# Mutating a nanobody against ribonuclease Sa

The target was guanyl-specific ribonuclease Sa, a bacterial RNA-cleaving enzyme, and the binder was a 126-residue nanobody.

Target sequence: MRGDDRRGDAYPAFLPREAHDVLRRIAAGGPFDHRQDGSTFQNRENRLPKQPRGYYREYTVETPGSDDRGARRIVTGGDPPREYFYSDDHYRSFRRFDLAEGASR

Starting nanobody: QVQLVESGGGLVQAGGSLRLSCAASGRTSIIFAMGWFRQAPGKEREIVGAIDDFNGDTYYADSVRGRVTISRDYAQNTVYLQMNSLKPEDTAVYYCAATPLIIPLSSLSPSKIDYWGQGTQVTVSS

Modelled complex:
Amino acid sequence: MRGDDRRGDAYPAFLPREAHDVLRRIAAGGPFDHRQDGSTFQNRENRLPKQPRGYYREYTVETPGSDDRGARRIVTGGDPPREYFYSDDHYRSFRRFDLAEGASR
Amino acid sequence: QVQLVESGGGLVQAGGSLRLSCAASGRTSIIFAMGWFRQAPGKEREIVGAIDDFNGDTYYADSVRGRVTISRDYAQNTVYLQMNSLKPEDTAVYYCAATPLIIPLSSLSPSKIDYWGQGTQVTVSS
Repeated sequence: MRGDDRRGDAYPAFLPREAHDVLRRIAAGGPFDHRQDGSTFQNRENRLPKQPRGYYREYTVETPGSDDRGARRIVTGGDPPREYFYSDDHYRSFRRFDLAEGASR
Repeated sequence: QVQLVESGGGLVQAGGSLRLSCAASGRTSIIFAMGWFRQAPGKEREIVGAIDDFNGDTYYADSVRGRVTISRDYAQNTVYLQMNSLKPEDTAVYYCAATPLIIPLSSLSPSKIDYWGQGTQVTVSS
């Protein structure tokens, strides 16, 4: 079967490959590489819909060649995660996504 | 990932009404906003209006404000464009559009749209 067993094919094309590892770690409950990973995303600028405190959590996505955390992030909503958002500009904008068909609902 | 299919286009006399439908299929849960763009011959594709998936907030371009309404049937993953008081200037191909990009609806432009329908022709005769 061509193309149906590739892990990259299960993720939206706009996600960098580094985001795939983070998503697997979120599903497994860790471990994470940065102490900020899994902490509450405050949504102070209201870029995402308003939700109770603690609903959103943030995770770092590695930027190859960067000597700091970079600007790439995943934000999840809900516990267990029901919503997923990706930002490559440090929370200035987001793209909504879900996981592969077997992982959602 | 997301497929959009428009229907409901056709020929209508000035002053008339027409309702366009756009059925979405595939990974529709990722959509933040759906809407309608149009392109008249020799002109650039322009927004008509949009509706978001979070609050159901709507935006309409000034050229159509007051004459169109966007609504959504969440159960059927379908967005409608009700157009009233049609003018010959409304003649265009109308495209359904969808994006997972979360930005103000008034900032949507063709370059920010991830998914397009095939388009449906609307012709308004005098």

The site lay mostly on loops, centred on the target's Phe94 to Asp98 and extending to Pro49 and the strand residue Phe85. It mixed greasy side chains with charged ones, and the nanobody reached it with all three of its binding loops, CDR1, CDR2 and CDR3. Residues are numbered sequentially along each chain, not by an antibody scheme.

Every structure and every change in binding described here was computed, and none was measured. Each variant was made from the best design so far, called the template, and compared with it.

## Leu101→Gln

Leu101→Gln seemed to hurt predicted binding, and the template stayed as it was. In CDR3, the binder's Leu101 had rested against the target's Arg95. With glutamine, the nanobody could not be placed reliably. Arginine has a hydrocarbon stalk beneath its charged tip, which probably suited leucine better than a polar amide.

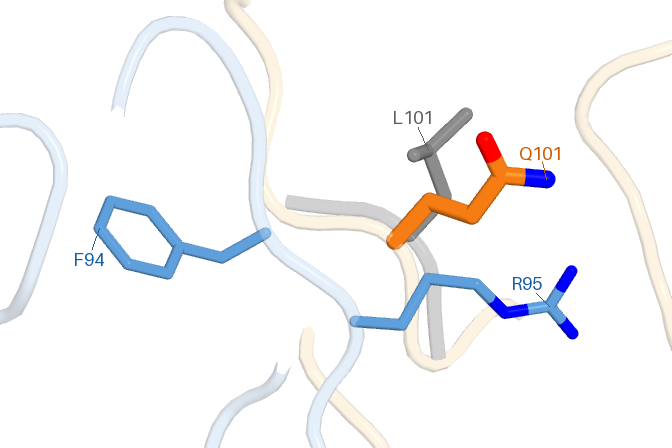
Leu101→Gln beside target Phe94 and Arg95, with the old side chain in gray, the new one in orange and the target's residues in blue. Each close-up shows one of several predicted models, with close polar atoms joined by dashes; a bond that most other predictions lack is treated as absent in the text.

## Ile30→Phe

Ile30→Phe improved modelled engagement with the target and became the template. The CDR1 isoleucine had touched the target's Phe97 and Asp98, whereas the ring lay against Arg96 and Asp98, and the pose shifted. The binder's Phe54 and Ile102 now reached target Leu48, and its Ile103 reached Ser93.

In exchange, the binder's Arg27 lost its salt bridge to Asp98 and its contact with Ala100, and Ser29 lost its hydrogen bond to Asp98. The new packing apparently outweighed those losses.

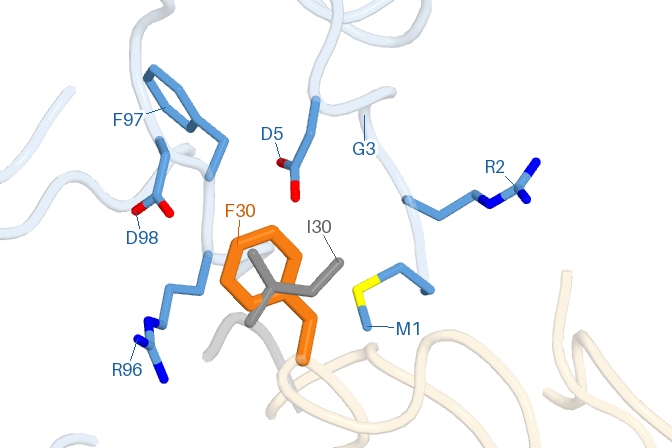
Ile30→Phe with target Arg96, Phe97, Asp98 and residues of the target's N-terminus.

## Tyr115→Met

Tyr115→Met brought a predicted loss in complex formation and was dropped. Neither side chain held a steady contact with the target from this CDR3 position, so the contacts did not explain the result. The tyrosine may have helped support the loop.

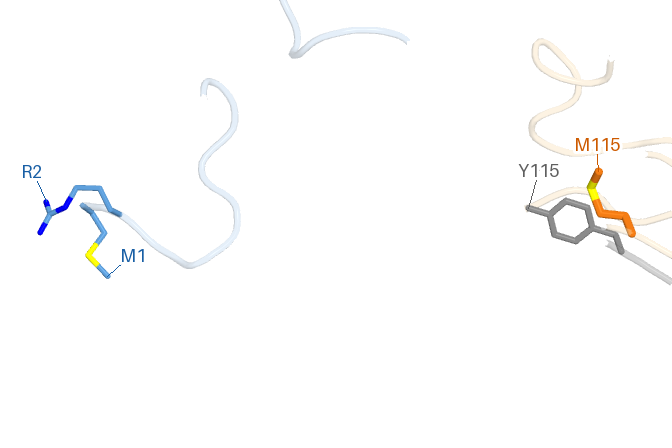
Tyr115→Met with target Met1 and Arg2.

## Phe54→Trp

For the Phe54→Trp variant, predicted affinity stayed about level, and the template kept phenylalanine. This CDR2 residue sat on the target's Leu48 and Pro49. Tryptophan preserved those contacts and also reached Phe85. The patch seemed to have room for a larger ring, but the extra contact brought no clear benefit.

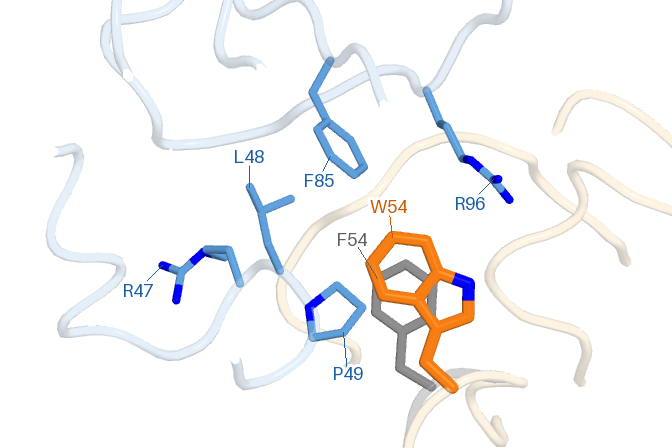
Phe54→Trp among target Arg47, Leu48, Pro49, Phe85 and Arg96.

## Phe30→Tyr

Phe30→Tyr weakened the modelled association and was not kept. The binder's ring still met target Arg96 but lost Asp98. Tyrosine differs only by a hydroxyl, which may have been awkward to fit, or costly to strip of water without a hydrogen-bond partner.

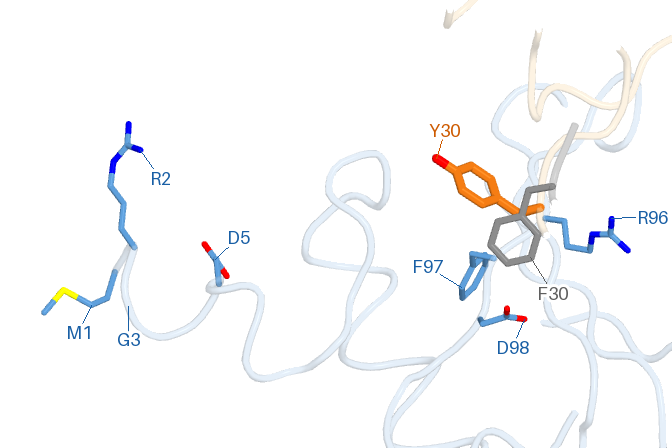
Phe30→Tyr with target Arg96, Phe97, Asp98 and the target's N-terminal residues.

## Ile102→Leu

Ile102→Leu appeared to hurt predicted binding badly and was discarded. The CDR3 isoleucine had nestled among the target's Leu48, Phe85 and Phe94, with its backbone hydrogen-bonded to that of Phe94. Leucine left no dependable model of the complex. The two side chains are equally large but branch at different carbons, so shape probably mattered here as well as greasiness.

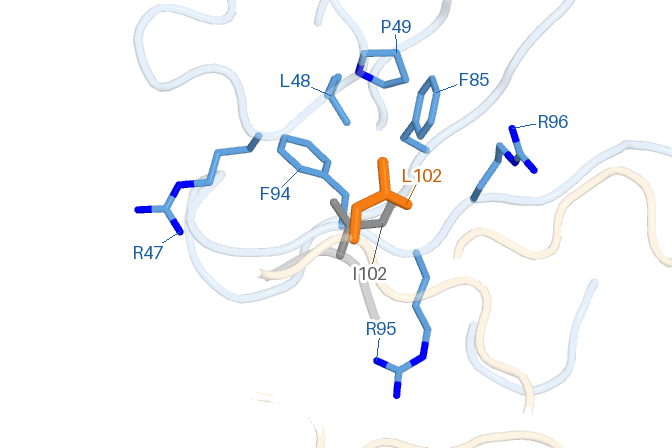
Ile102→Leu with target Leu48, Phe85, Phe94 and their neighbours.

## Phe54→Leu

Phe54→Leu sharply reduced computed engagement, so phenylalanine stayed. The binder's ring had covered target Leu48 and Pro49, while the leucine variant had no well-defined position on the target. Proline stacks well against aromatic faces, which could explain why tryptophan was tolerated and a branched aliphatic side chain was not.

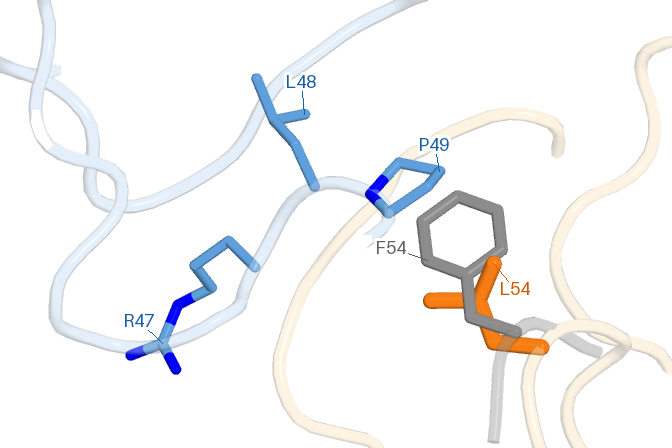
Phe54→Leu beside target Arg47, Leu48 and Pro49.

## Asn55→Tyr

Asn55→Tyr gave a predicted gain in complex formation and became the template. The CDR2 asparagine had made no lasting contact with the target. Tyrosine hydrogen-bonded to the target's backbone at Leu48 and Lys50. Loops often leave backbone groups exposed, and the longer side chain probably carried its hydroxyl to partners that asparagine could not reach.

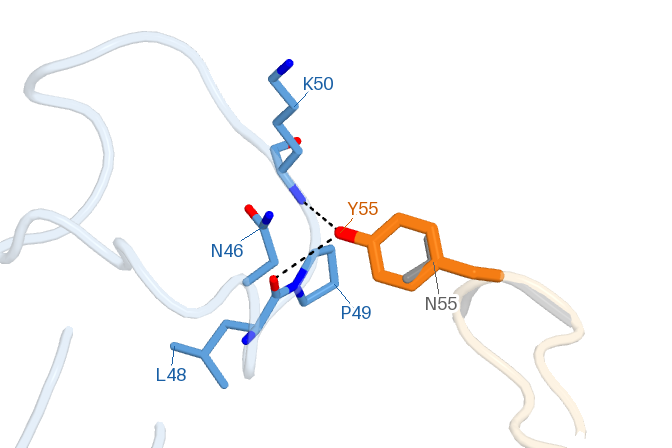
Asn55→Tyr beside target Asn46, Leu48, Pro49 and Lys50.

## Phe30→Ser

With Phe30→Ser, expected affinity fell steeply, and the template was unchanged. The binder's ring had by then spanned target Arg96, Phe97 and Asp98, but serine touched only Phe97 and the pose moved. The backbones of binder Ser29 and Ile31 formed hydrogen bonds to Arg96, and Ser29 also bonded to Asp98.

Meanwhile, the binder's Leu101 lost target Ser93, and Ile102 lost Arg47 and Leu48. Again packing seemed to count for more than CDR1 hydrogen bonds, with the ring helping to set how the whole nanobody sat.

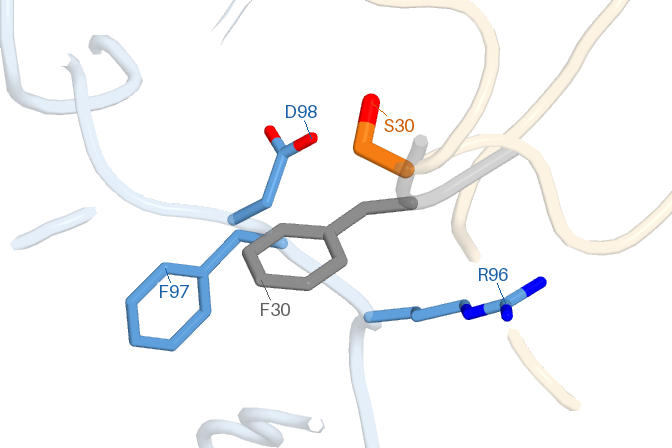
Phe30→Ser with target Arg96, Phe97 and Asp98, the old binder laid onto the new pose.

## Ile102→Trp

Ile102→Trp greatly weakened the predicted association and was set aside. The binder's isoleucine had fitted among target Arg47, Leu48, Phe85 and Phe94, and with tryptophan no trustworthy pose emerged. A pocket that had not accepted leucine's shape was probably a poor match for a bulky double ring.

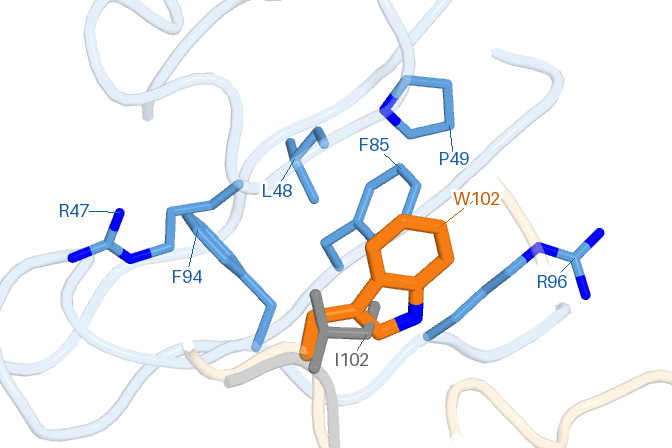
Ile102→Trp with target Arg47, Leu48, Phe85, Phe94 and nearby residues.

## Ile103→Ser

Ile103→Ser looked very harmful to modelled binding and was not carried forward. This CDR3 isoleucine had leaned on the target's Ser93, which serine only grazed. The neighbouring binder residue, Ile102, also lost target Arg47. The bulk at position 103 may have both covered target surface and steadied its neighbour.

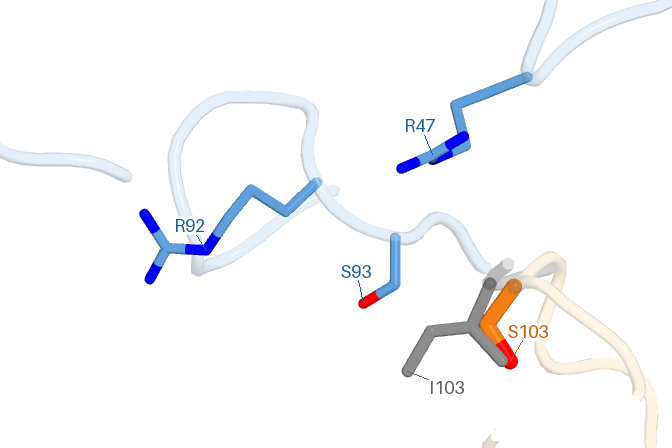
Ile103→Ser with target Arg47, Arg92 and Ser93.

## Pro104→Lys

Pro104→Lys improved predicted engagement and became the template. The CDR3 proline had rested on the target's Arg47, while lysine merely brushed it, so the contacts did not account for the gain. Removing proline's rigid ring may have let the loop settle better, or the positive charge may have helped at a distance.

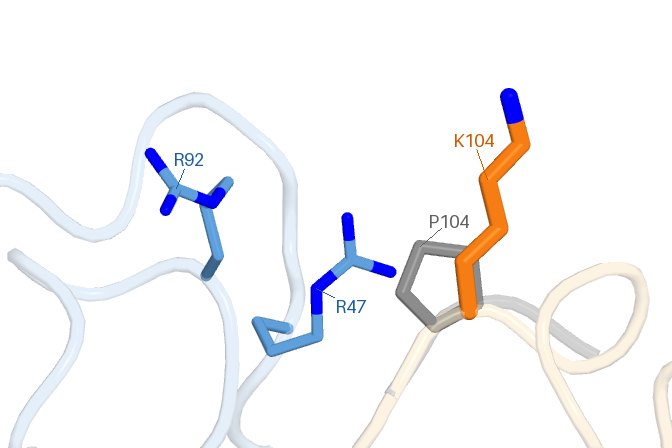
Pro104→Lys with target Arg47 and Arg92.

## Leu101→Gly

Leu101→Gly caused a large computed loss in complex formation, so leucine stayed. It had lain against the target's Ser93 and Arg95, and with glycine the nanobody's placement became uncertain. Glycine removes the side chain and loosens the backbone. Together with the glutamine result, this suggested a need for nonpolar bulk at binder position 101.

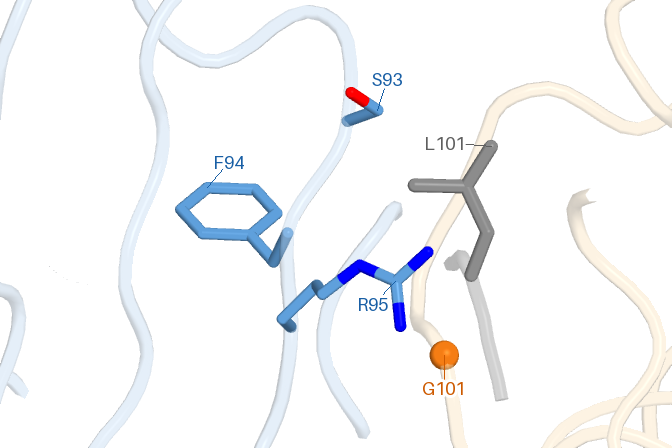
Leu101→Gly beside target Ser93, Phe94 and Arg95.

## Tyr55→Phe

For Tyr55→Phe, modelled affinity fell, and the template kept tyrosine. In that template, the binder's Tyr55 hydrogen-bonded to the target backbone at Asn46, Leu48 and Lys50 and lay against Asn46 and Lys50. Phenylalanine touched Asn46 and Pro49 but made none of those bonds. Elsewhere, target Arg47 traded contact with binder Ile102 for contact with Lys104. Since only the hydroxyl was removed, it was probably an important part of tyrosine's advantage.

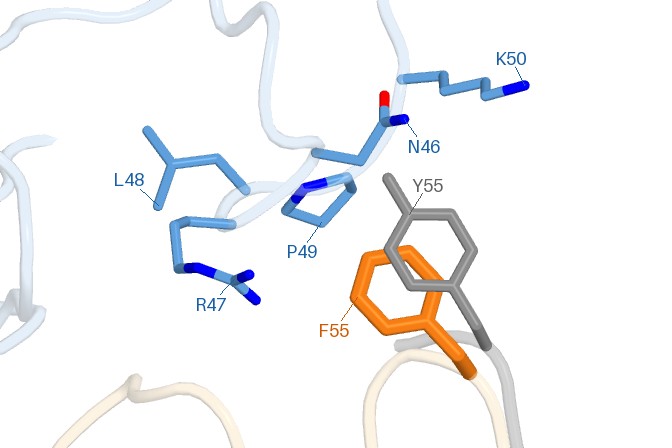
Tyr55→Phe beside the target loop from Asn46 to Lys50.

## Ile102→Val

Ile102→Val severely weakened the computed association and was dropped. Isoleucine had contacted the target's Arg47, Leu48, Phe85 and Phe94, whereas valine yielded no credible pose. Valine keeps the same branch point but is one carbon shorter. With leucine and tryptophan also faring poorly, the pocket seemed to require both isoleucine's shape and its reach.

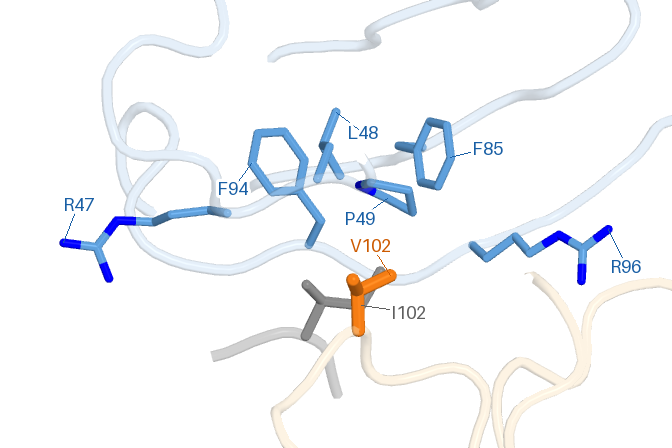
Ile102→Val with target Arg47, Leu48, Phe85, Phe94 and surrounding residues.

## Phe54→Ala

Phe54→Ala seemed to damage predicted binding heavily and was not kept. The binder's ring had rested on target Leu48 and Pro49, but alanine's methyl group made no steady contact. Across this position, only the aromatic side chains held up, consistent with a patch that needed a broad, flat partner.

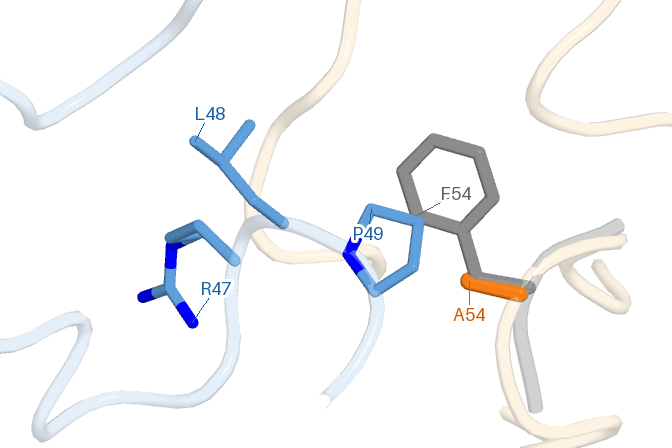
Phe54→Ala beside target Arg47, Leu48 and Pro49.

## Lys104→Arg

Lys104→Arg left modelled engagement comparable to the template's, and lysine was retained. Where the binder's lysine had skimmed target Arg47, arginine formed a salt bridge with Glu45 but also brought its positive charge close to Arg47. The attraction and repulsion may have roughly cancelled.

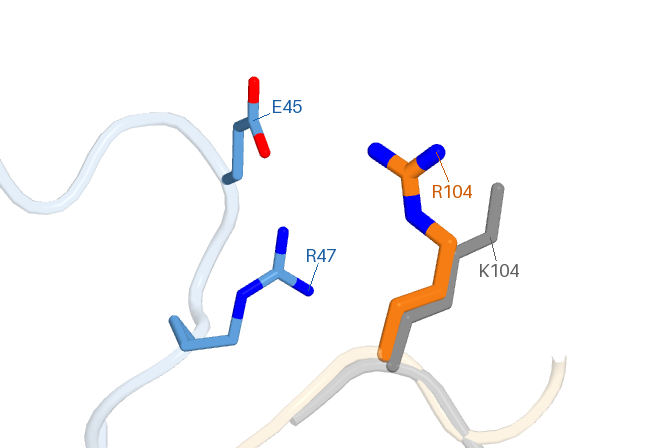
Lys104→Arg with target Glu45 and Arg47.

## Pro100→Ile

Pro100→Ile made no real difference to predicted complex formation, so proline stayed. By this stage the CDR3 proline only lightly touched the target's Phe94 and Arg95, and isoleucine did the same. The binder's Asp114 lost its salt bridge to Arg95 at no evident net cost, suggesting that the bridge contributed little.

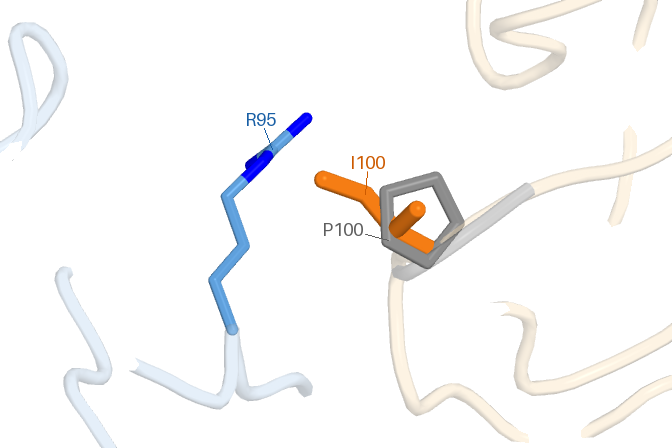
Pro100→Ile beside target Arg95.

## Asp114→Pro

For Asp114→Pro, expected affinity stayed about level, and the template was retained. The CDR3 aspartate had formed a salt bridge with target Arg95. Proline had no steady target contact, although the binder's Pro100 now settled against Arg95. That contact may have compensated, or the bridge may have been worth little, as is common when charges pair in the presence of water.

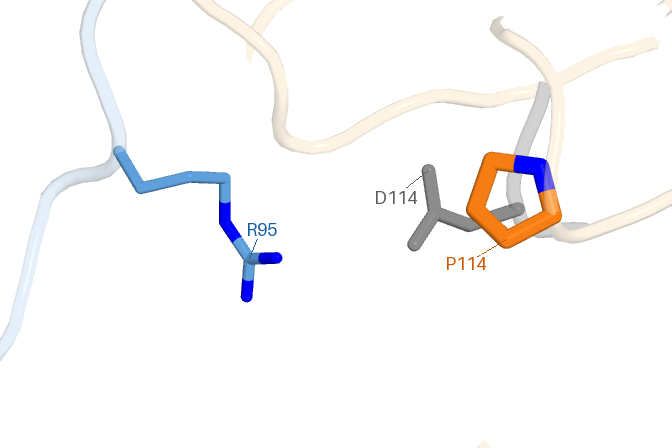
Asp114→Pro beside target Arg95.

## The final design

The best design carried Ile30→Phe + Asn55→Tyr + Pro104→Lys. It was predicted to bind far better than the starting nanobody, and its interface was modelled with confidence.

Final nanobody: QVQLVESGGGLVQAGGSLRLSCAASGRTSFIFAMGWFRQAPGKEREIVGAIDDFYGDTYYADSVRGRVTISRDYAQNTVYLQMNSLKPEDTAVYYCAATPLIIKLSSLSPSKIDYWGQGTQVTVSS

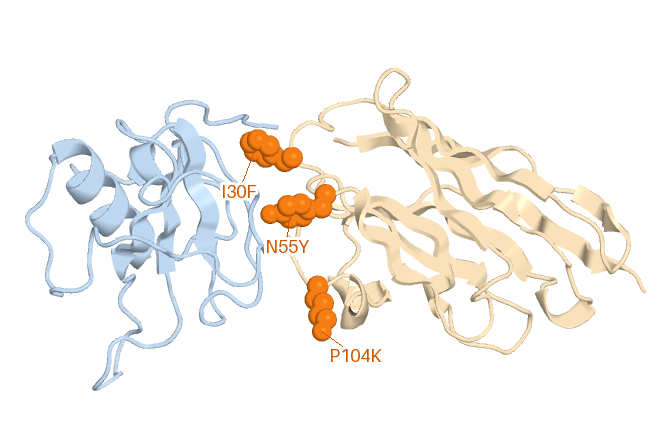
The final complex, with the target in pale blue, the binder in pale orange and the side chains that differ from the start as orange spheres.

## What this target wants from a binder

The predictions favored a closely fitted hydrophobic stretch in CDR3. At its centre, the binder's Ile102 sat among target Arg47, Leu48, Phe85 and Phe94 and paired backbones with Phe94. On either side, Leu101 covered Ser93 and Arg95, and Ile103 covered Ser93. The predictions argued against making these flanking residues small or polar, and against even conservative mutations at 102.

They also favored aromatic residues in the other loops, each with its own requirement. Binder position 30 did best with phenylalanine across target Arg96 to Asp98, where tyrosine and serine were both worse. Position 54 needed phenylalanine or tryptophan over Leu48 and Pro49, rather than leucine or alanine. Position 55 preferred tyrosine, whose hydroxyl could reach the backbone of the loop from Asn46 to Lys50.

At binder position 104, lysine was preferred to proline and arginine did about as well, though the reason was unclear. Tyr115 was better kept than changed to methionine, despite having no steady target contact, while positions 100 and 114 tolerated the mutations tried. Overall, the predictions favored well-matched packing and hydrogen bonds from Tyr55 to the target's backbone, and gave little reason to trade either for a salt bridge.